The target is a putative endolysin protein.

Target sequence: MKHFKLSEFCQSKTAKDHGIDMTPPARVKASLEALVVNVLDPLREAVGKPIAVSSGYRPEKLNELIGGAATSQHSLGQAADINIGGMAPKQVCELIIKLGLPFDQLIMEFGRWTHVSYGPRNRRQVLTAKSVNGRTVYTPGL

Starting minibinder sequence: DEEEKYVRLFKKELAKLGPEYISPFEAEKFLDAFLAMVRAFGMTLEEAEAFLKSEVESIKAER

Every structure and outcome here comes from computation, and none is measured.

## Variant 1: position 32

Does the binder bind the target better with D to E at position 32?

Prediction: Yes, better, and this variant becomes the incumbent. Binder D32 only rests against target S54. E32 keeps that contact, adds packing against target S12 and K13, and hydrogen-bonds to S12 and the backbone of K13 and T14. The extra methylene probably brings the carboxylate within reach, outweighing binder R39's lost hydrogen bond to target Q11.

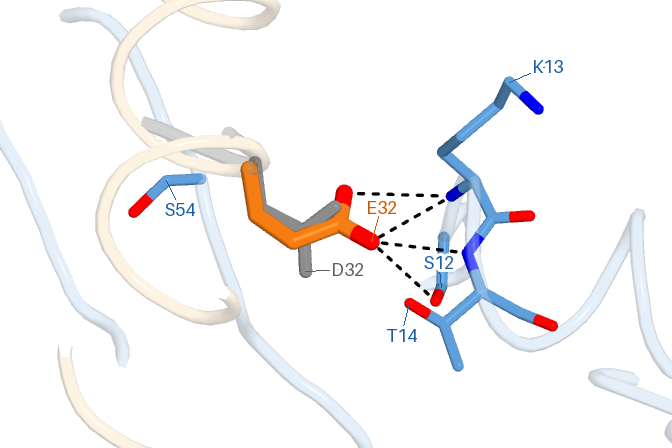
D to E at position 32, with the old side chain gray, the new orange, and target S12, K13, T14 and S54 blue. Only one of the repeated predictions is pictured each time, with dashes for its possible hydrogen bonds; a bond that most other predictions lack is treated as absent in the text.

## Variant 2: positions 33 and 59

True or false: A to H at position 33 with I to F at position 59 weakens binding?

Prediction: True, it becomes much weaker, and the incumbent stays. Binder H33 hydrogen-bonds to target N83, which alanine only grazed, while F59 meets target R112 as isoleucine did. R112 exchanges binder E26 and F30 for E55, S58 and E62, and binder M37 leaves N83. That rearrangement may be costly.

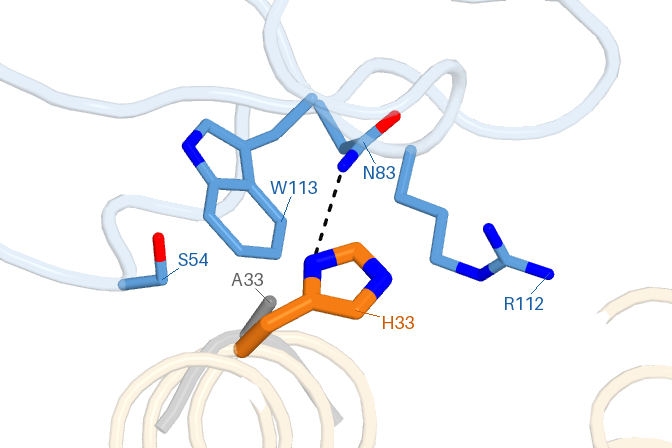
A to H at position 33, near target S54, N83, R112 and W113.

## Variant 3: positions 29 and 41

Does K to A at position 29 with F to Y at position 41 outperform the incumbent?

Prediction: No, they perform alike, and neither replacement is kept. Binder A29 still touches target W113, shedding lysine's salt bridges to target D81 and E109 but also its proximity to positive R58. Binder Y41 trades some packing for hydrogen bonds to the target backbone at P50 and G85. Gains and losses may cancel.

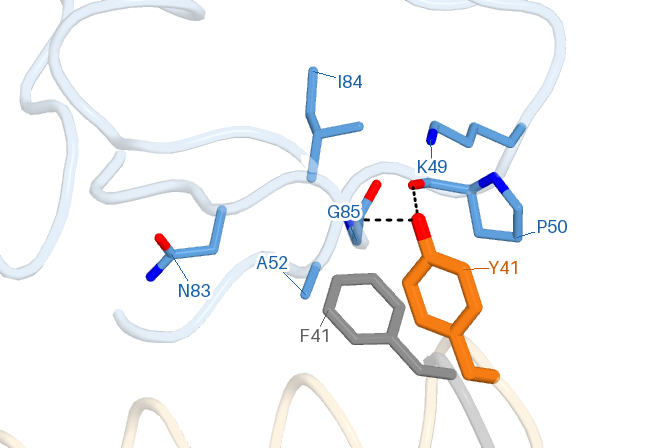
F to Y at position 41, near target P50, A52, N83 and G85.

## Variant 4: positions 32 and 37

After E to K at position 32 and M to I at position 37, does binding go down?

Prediction: Yes, sharply, and the variant is dropped. No reliable bound structure emerges. Lysine cannot accept the hydrogen bonds that target K13 and T14 offer glutamate, and branched isoleucine may fit target N83 less well than methionine. Either could be responsible.

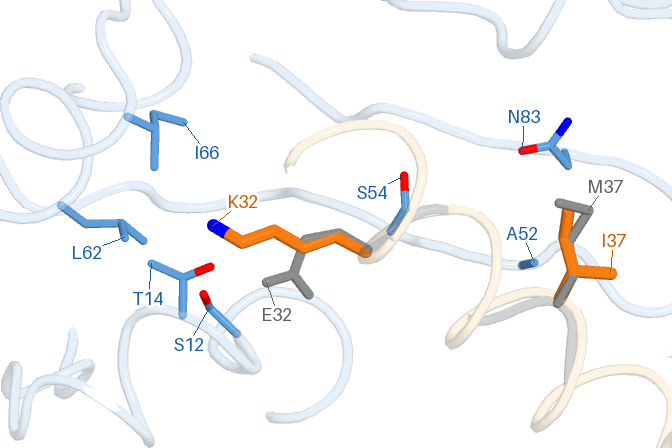
E to K at position 32 and M to I at position 37, overlaid on the earlier pose near target S12, T14 and N83.

## Variant 5: positions 4 and 26

Is E to R at position 4 with E to D at position 26 a downgrade?

Prediction: Yes, a downgrade, so both glutamates stay. Binder R4 loses the salt bridge to target K13, and the shorter D26 gives up target F110 and R112, merely brushing S131. Both losses plausibly contribute.

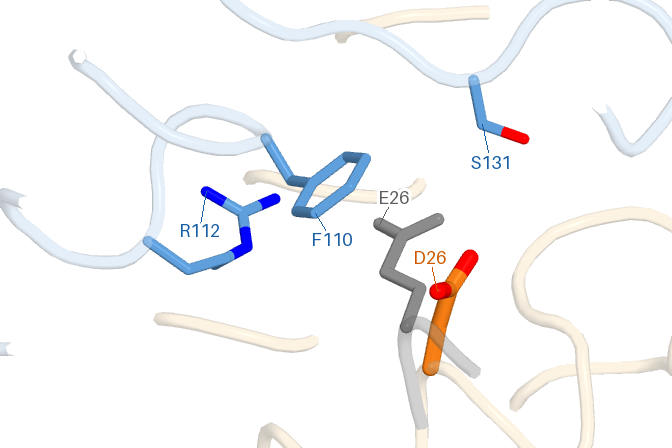
E to D at position 26, near target F110, R112 and S131.

## Variant 6: positions 40 and 59

Is binding better with A to Y at position 40 and I to F at position 59?

Prediction: Yes, better, and both enter the incumbent. Where alanine touched only target A52, binder Y40 spans I51, A52 and V53 and hydrogen-bonds to target E8. Binder F59 stays against target R112, and binder F30 and A33 now meet target W113. Broader packing probably helps, though neither replacement is tested alone.

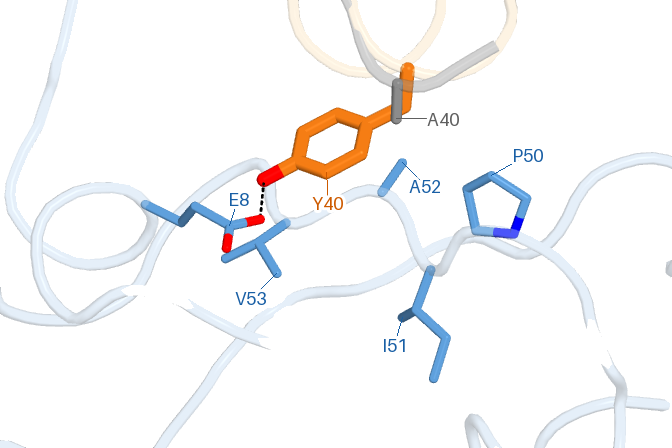
A to Y at position 40, near target E8, I51, A52 and V53.

## Variant 7: position 25

True or false: F to Y at position 25 makes a weaker binder?

Prediction: True, far weaker, so F25 stays. Its ring lies against target G67, G68 and F110. An added hydroxyl may be hard to accommodate there, but the variant's placement is too uncertain to tell.

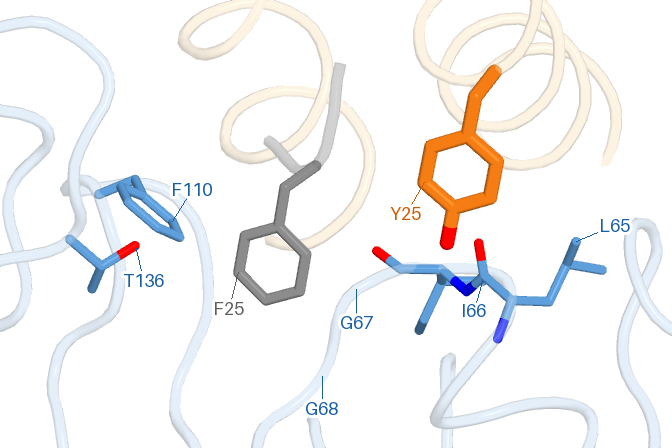
F to Y at position 25, overlaid on the earlier pose near target G67, G68 and F110.

## Variant 8: position 22

Does I to A at position 22 outperform the incumbent?

Prediction: No, it underperforms badly and is set aside. Binder I22 sits in a loop without lasting target contact, and the variant cannot be placed reliably. Contacts do not explain this result.

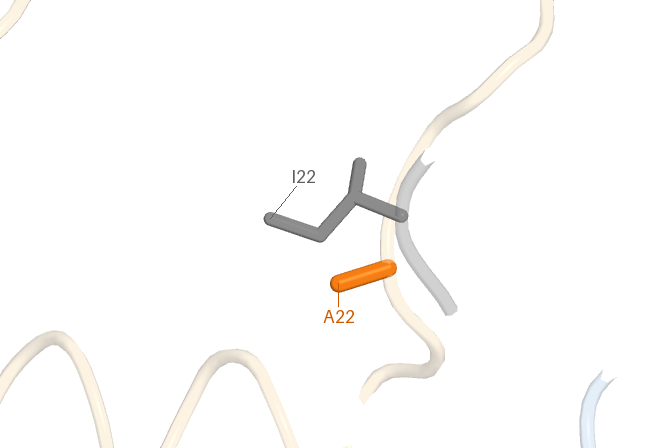
I to A at position 22, overlaid on the earlier pose, with no target residue nearby.

## Variant 9: positions 22 and 47

With I to A at position 22 and E to Q at position 47, does binding fall?

Prediction: Yes, it falls, and the incumbent holds. Neither the loop position nor position 47 in helix 3 engages the target steadily, before or after. Binder F30 loses target W113, suggesting an indirect effect.

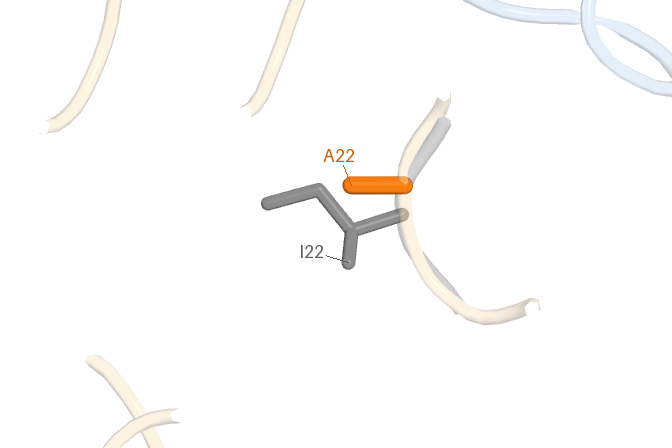
I to A at position 22, with no target residue nearby.

## Variant 10: positions 3 and 32

Should E to D at position 3 with E to D at position 32 count as a downgrade?

Prediction: Yes, a downgrade, and neither is kept. Binder position 3 had little contact to lose. D32, however, forfeits the hydrogen bonds to target S12, K13 and T14, again suggesting that glutamate's length matters here.

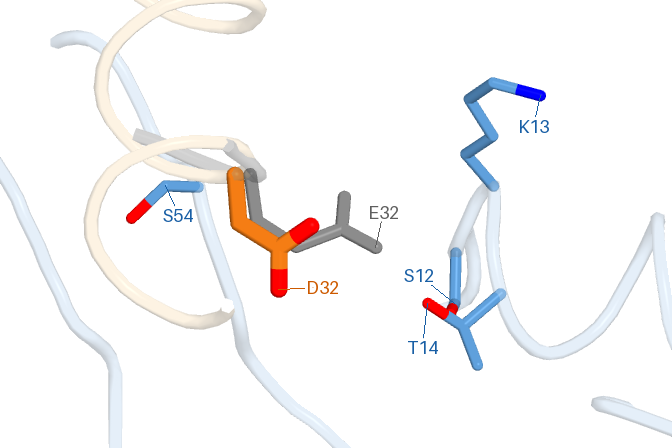
E to D at position 32, near target S12, K13, T14 and S54.

## Variant 11: position 26

Does E to D at position 26, alone, improve binding?

Prediction: No, binding is worse, and E26 stays. Binder D26 retains target F110 and hydrogen-bonds to T136, but sits near negative target E109. Repulsion may contribute in this variant, as may lost packing between binder E28 and target T14.

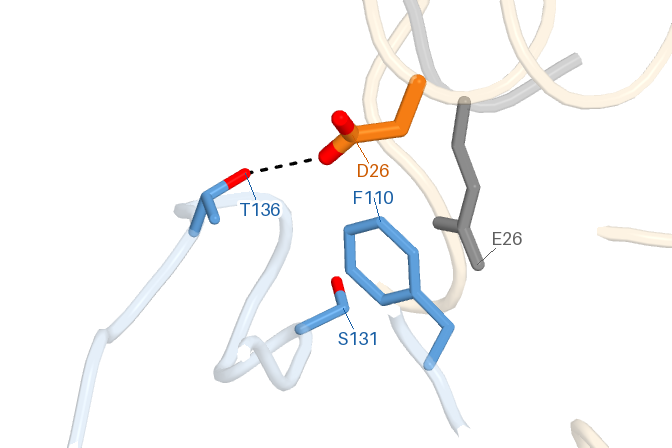
E to D at position 26, near target F110, S131 and T136.

## Variant 12: position 58

True or false: S to N at position 58 weakens binding?

Prediction: False; binding barely shifts, and S58 stays. This helix 3 serine hydrogen-bonds to target R112, whereas asparagine only skims it. That bond appears dispensable.

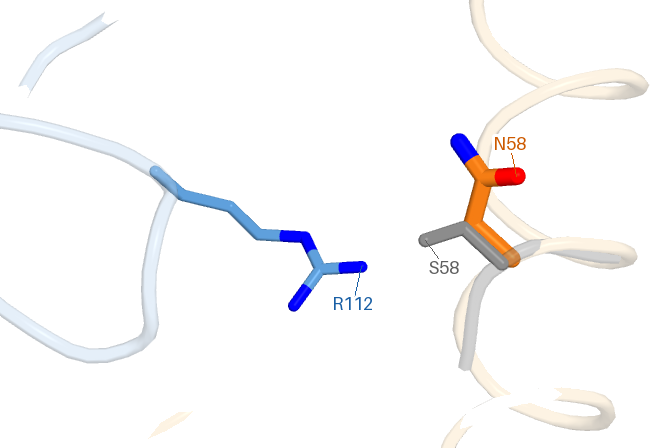
S to N at position 58, near target R112.

## Variant 13: position 35

Does L to R at position 35 outperform the incumbent?

Prediction: No, it falls far short and is discarded. Both side chains lie against target K13, but arginine brings positive charge toward that lysine. Binder E32 also loses its hydrogen bonds to target S12 and T14, so the replacement seems to disturb the neighbouring network.

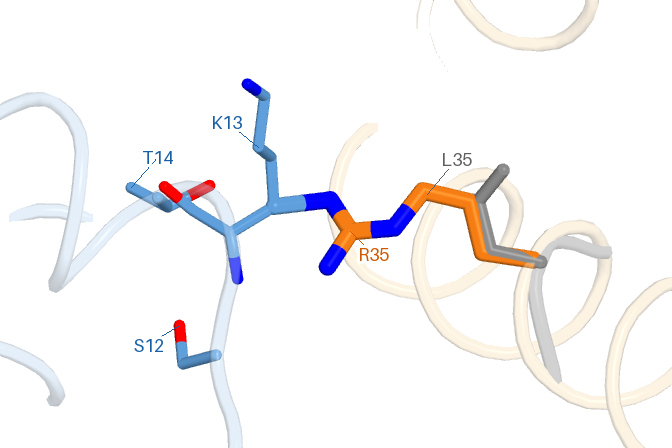
L to R at position 35, near target S12, K13 and T14.

## Variant 14: position 41

After F to R at position 41, does binding go down?

Prediction: Yes, steeply, so F41 stays. Its ring covers target A52, N83, I84 and G85, while arginine scarcely reaches G85. Since tyrosine was tolerated in variant 3, this patch appears to prefer an aromatic ring to a flexible, charged chain.

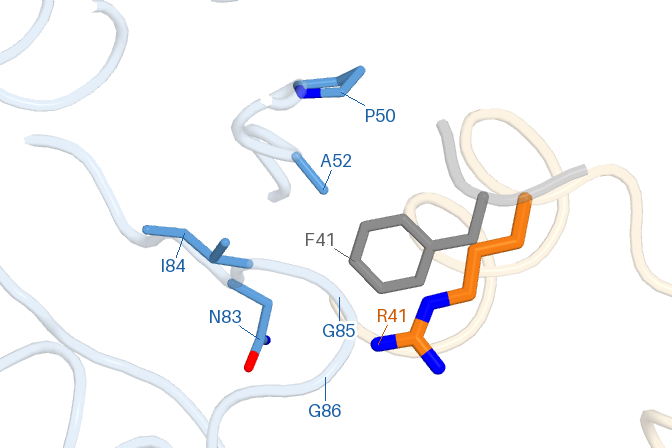
F to R at position 41, near target A52, N83, I84 and G85.

## Variant 15: positions 26 and 59

Is E to L at position 26 with F to H at position 59 a downgrade?

Prediction: Yes, a large one, and the incumbent stands. Binder L26 preserves contact with target F110. H59 largely lets go of target R112, which also loses its bonds to binder S58 and E62. A looser hold on R112 is a plausible cause, though the replacements' effects cannot be separated.

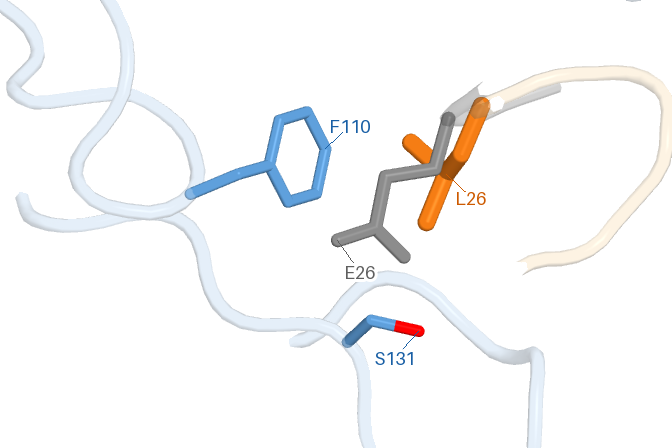
E to L at position 26, near target F110 and S131.

## Variant 16: positions 29 and 59

Is binding better with K to Y at position 29 and F to M at position 59?

Prediction: No, worse, and neither is adopted. Binder Y29 keeps target W113 and hydrogen-bonds to the backbone of target I66, but sacrifices the salt bridge to E109. Binder M59 still meets target R112. The bulky tyrosine may unsettle its neighbours, since binder E28 and F30 both lose packing.

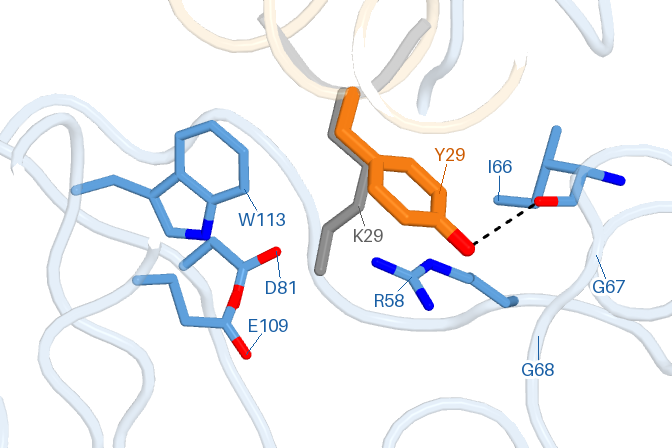
K to Y at position 29, near target R58, I66, E109 and W113.

## Variant 17: positions 22 and 33

True or false: I to A at position 22 with A to H at position 33 weakens binding?

Prediction: False, it strengthens, and this becomes the incumbent. Binder A22 remains without steady contact. H33 keeps alanine's partner, target W113, while adding packing against R112 and a hydrogen bond to N83. Binder E26 gains hydrogen bonds to target T136, although E32 loses its bond to target S12.

Both replacements appeared in losing variants, so context seems decisive. Only A22 and Y40 separate this binder from variant 2, and the contacts do not fully explain the reversal.

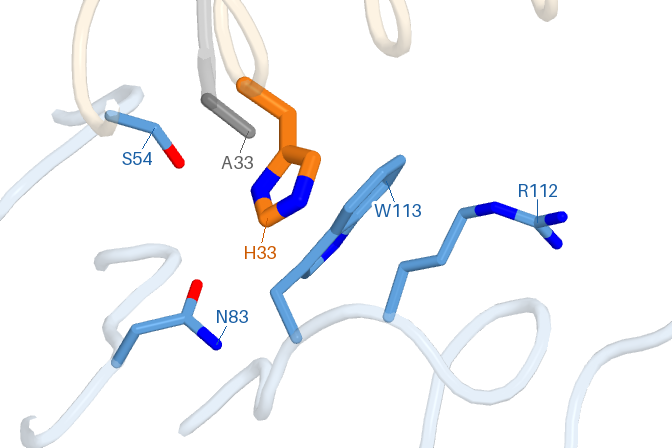
A to H at position 33, near target S54, N83, R112 and W113.

## Variant 18: positions 29 and 40

Does K to A at position 29 with Y to F at position 40 outperform the incumbent?

Prediction: No, it underperforms greatly and is dropped. Binder A29 loses the salt bridge to target E109. F40 retains target P50 and A52 but lacks the hydroxyl that, in this incumbent, bonds to the backbone of P50 and G85. Variant 3 tolerated A29, which hints that the hydroxyl matters without isolating it.

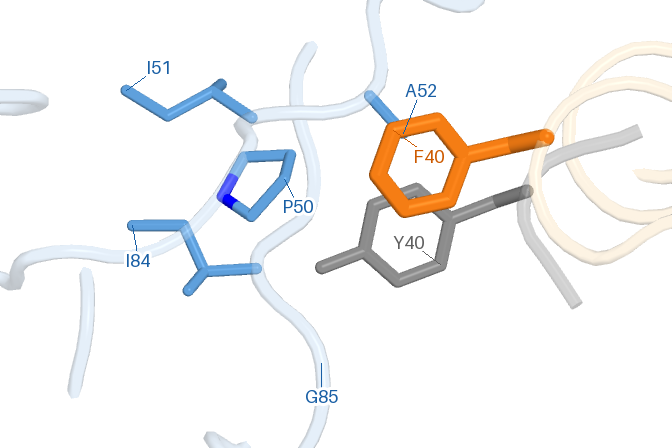
Y to F at position 40, near target P50, A52 and G85.

## What this target wants

The best design is variant 17, predicted to bind far better than the start. It carries I to A at position 22, D to E at position 32, A to H at position 33, A to Y at position 40 and I to F at position 59.

Final sequence: DEEEKYVRLFKKELAKLGPEYASPFEAEKFLEHFLAMVRYFGMTLEEAEAFLKSEVESFKAER

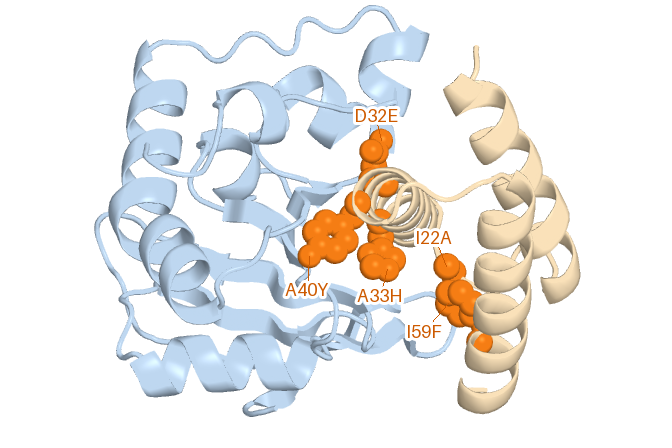
The final complex, with the target pale blue, the binder pale orange and the changed side chains as orange spheres.

The predictions favor an interface carried by binder helix 2. They prefer long acidic side chains at position 32, reaching the target backbone around K13, and at position 26, beside target F110 and T136. They also favor rings: binder F25 against target G67 and G68, Y40 near target P50 and G85, and an aromatic at position 41. Binder H33 suits target N83 and W113, but wins only in the variant that also carries A22 and Y40.

Binder K29 pairs with target E109, while helix 3 surrounds target R112 with F59, E55 and E62. The predictions argue against shortening the binder's glutamates at 26 or 32, adding a hydroxyl at 25, placing arginine at 35 or 41, or assuming that a loop position without contacts is free to change.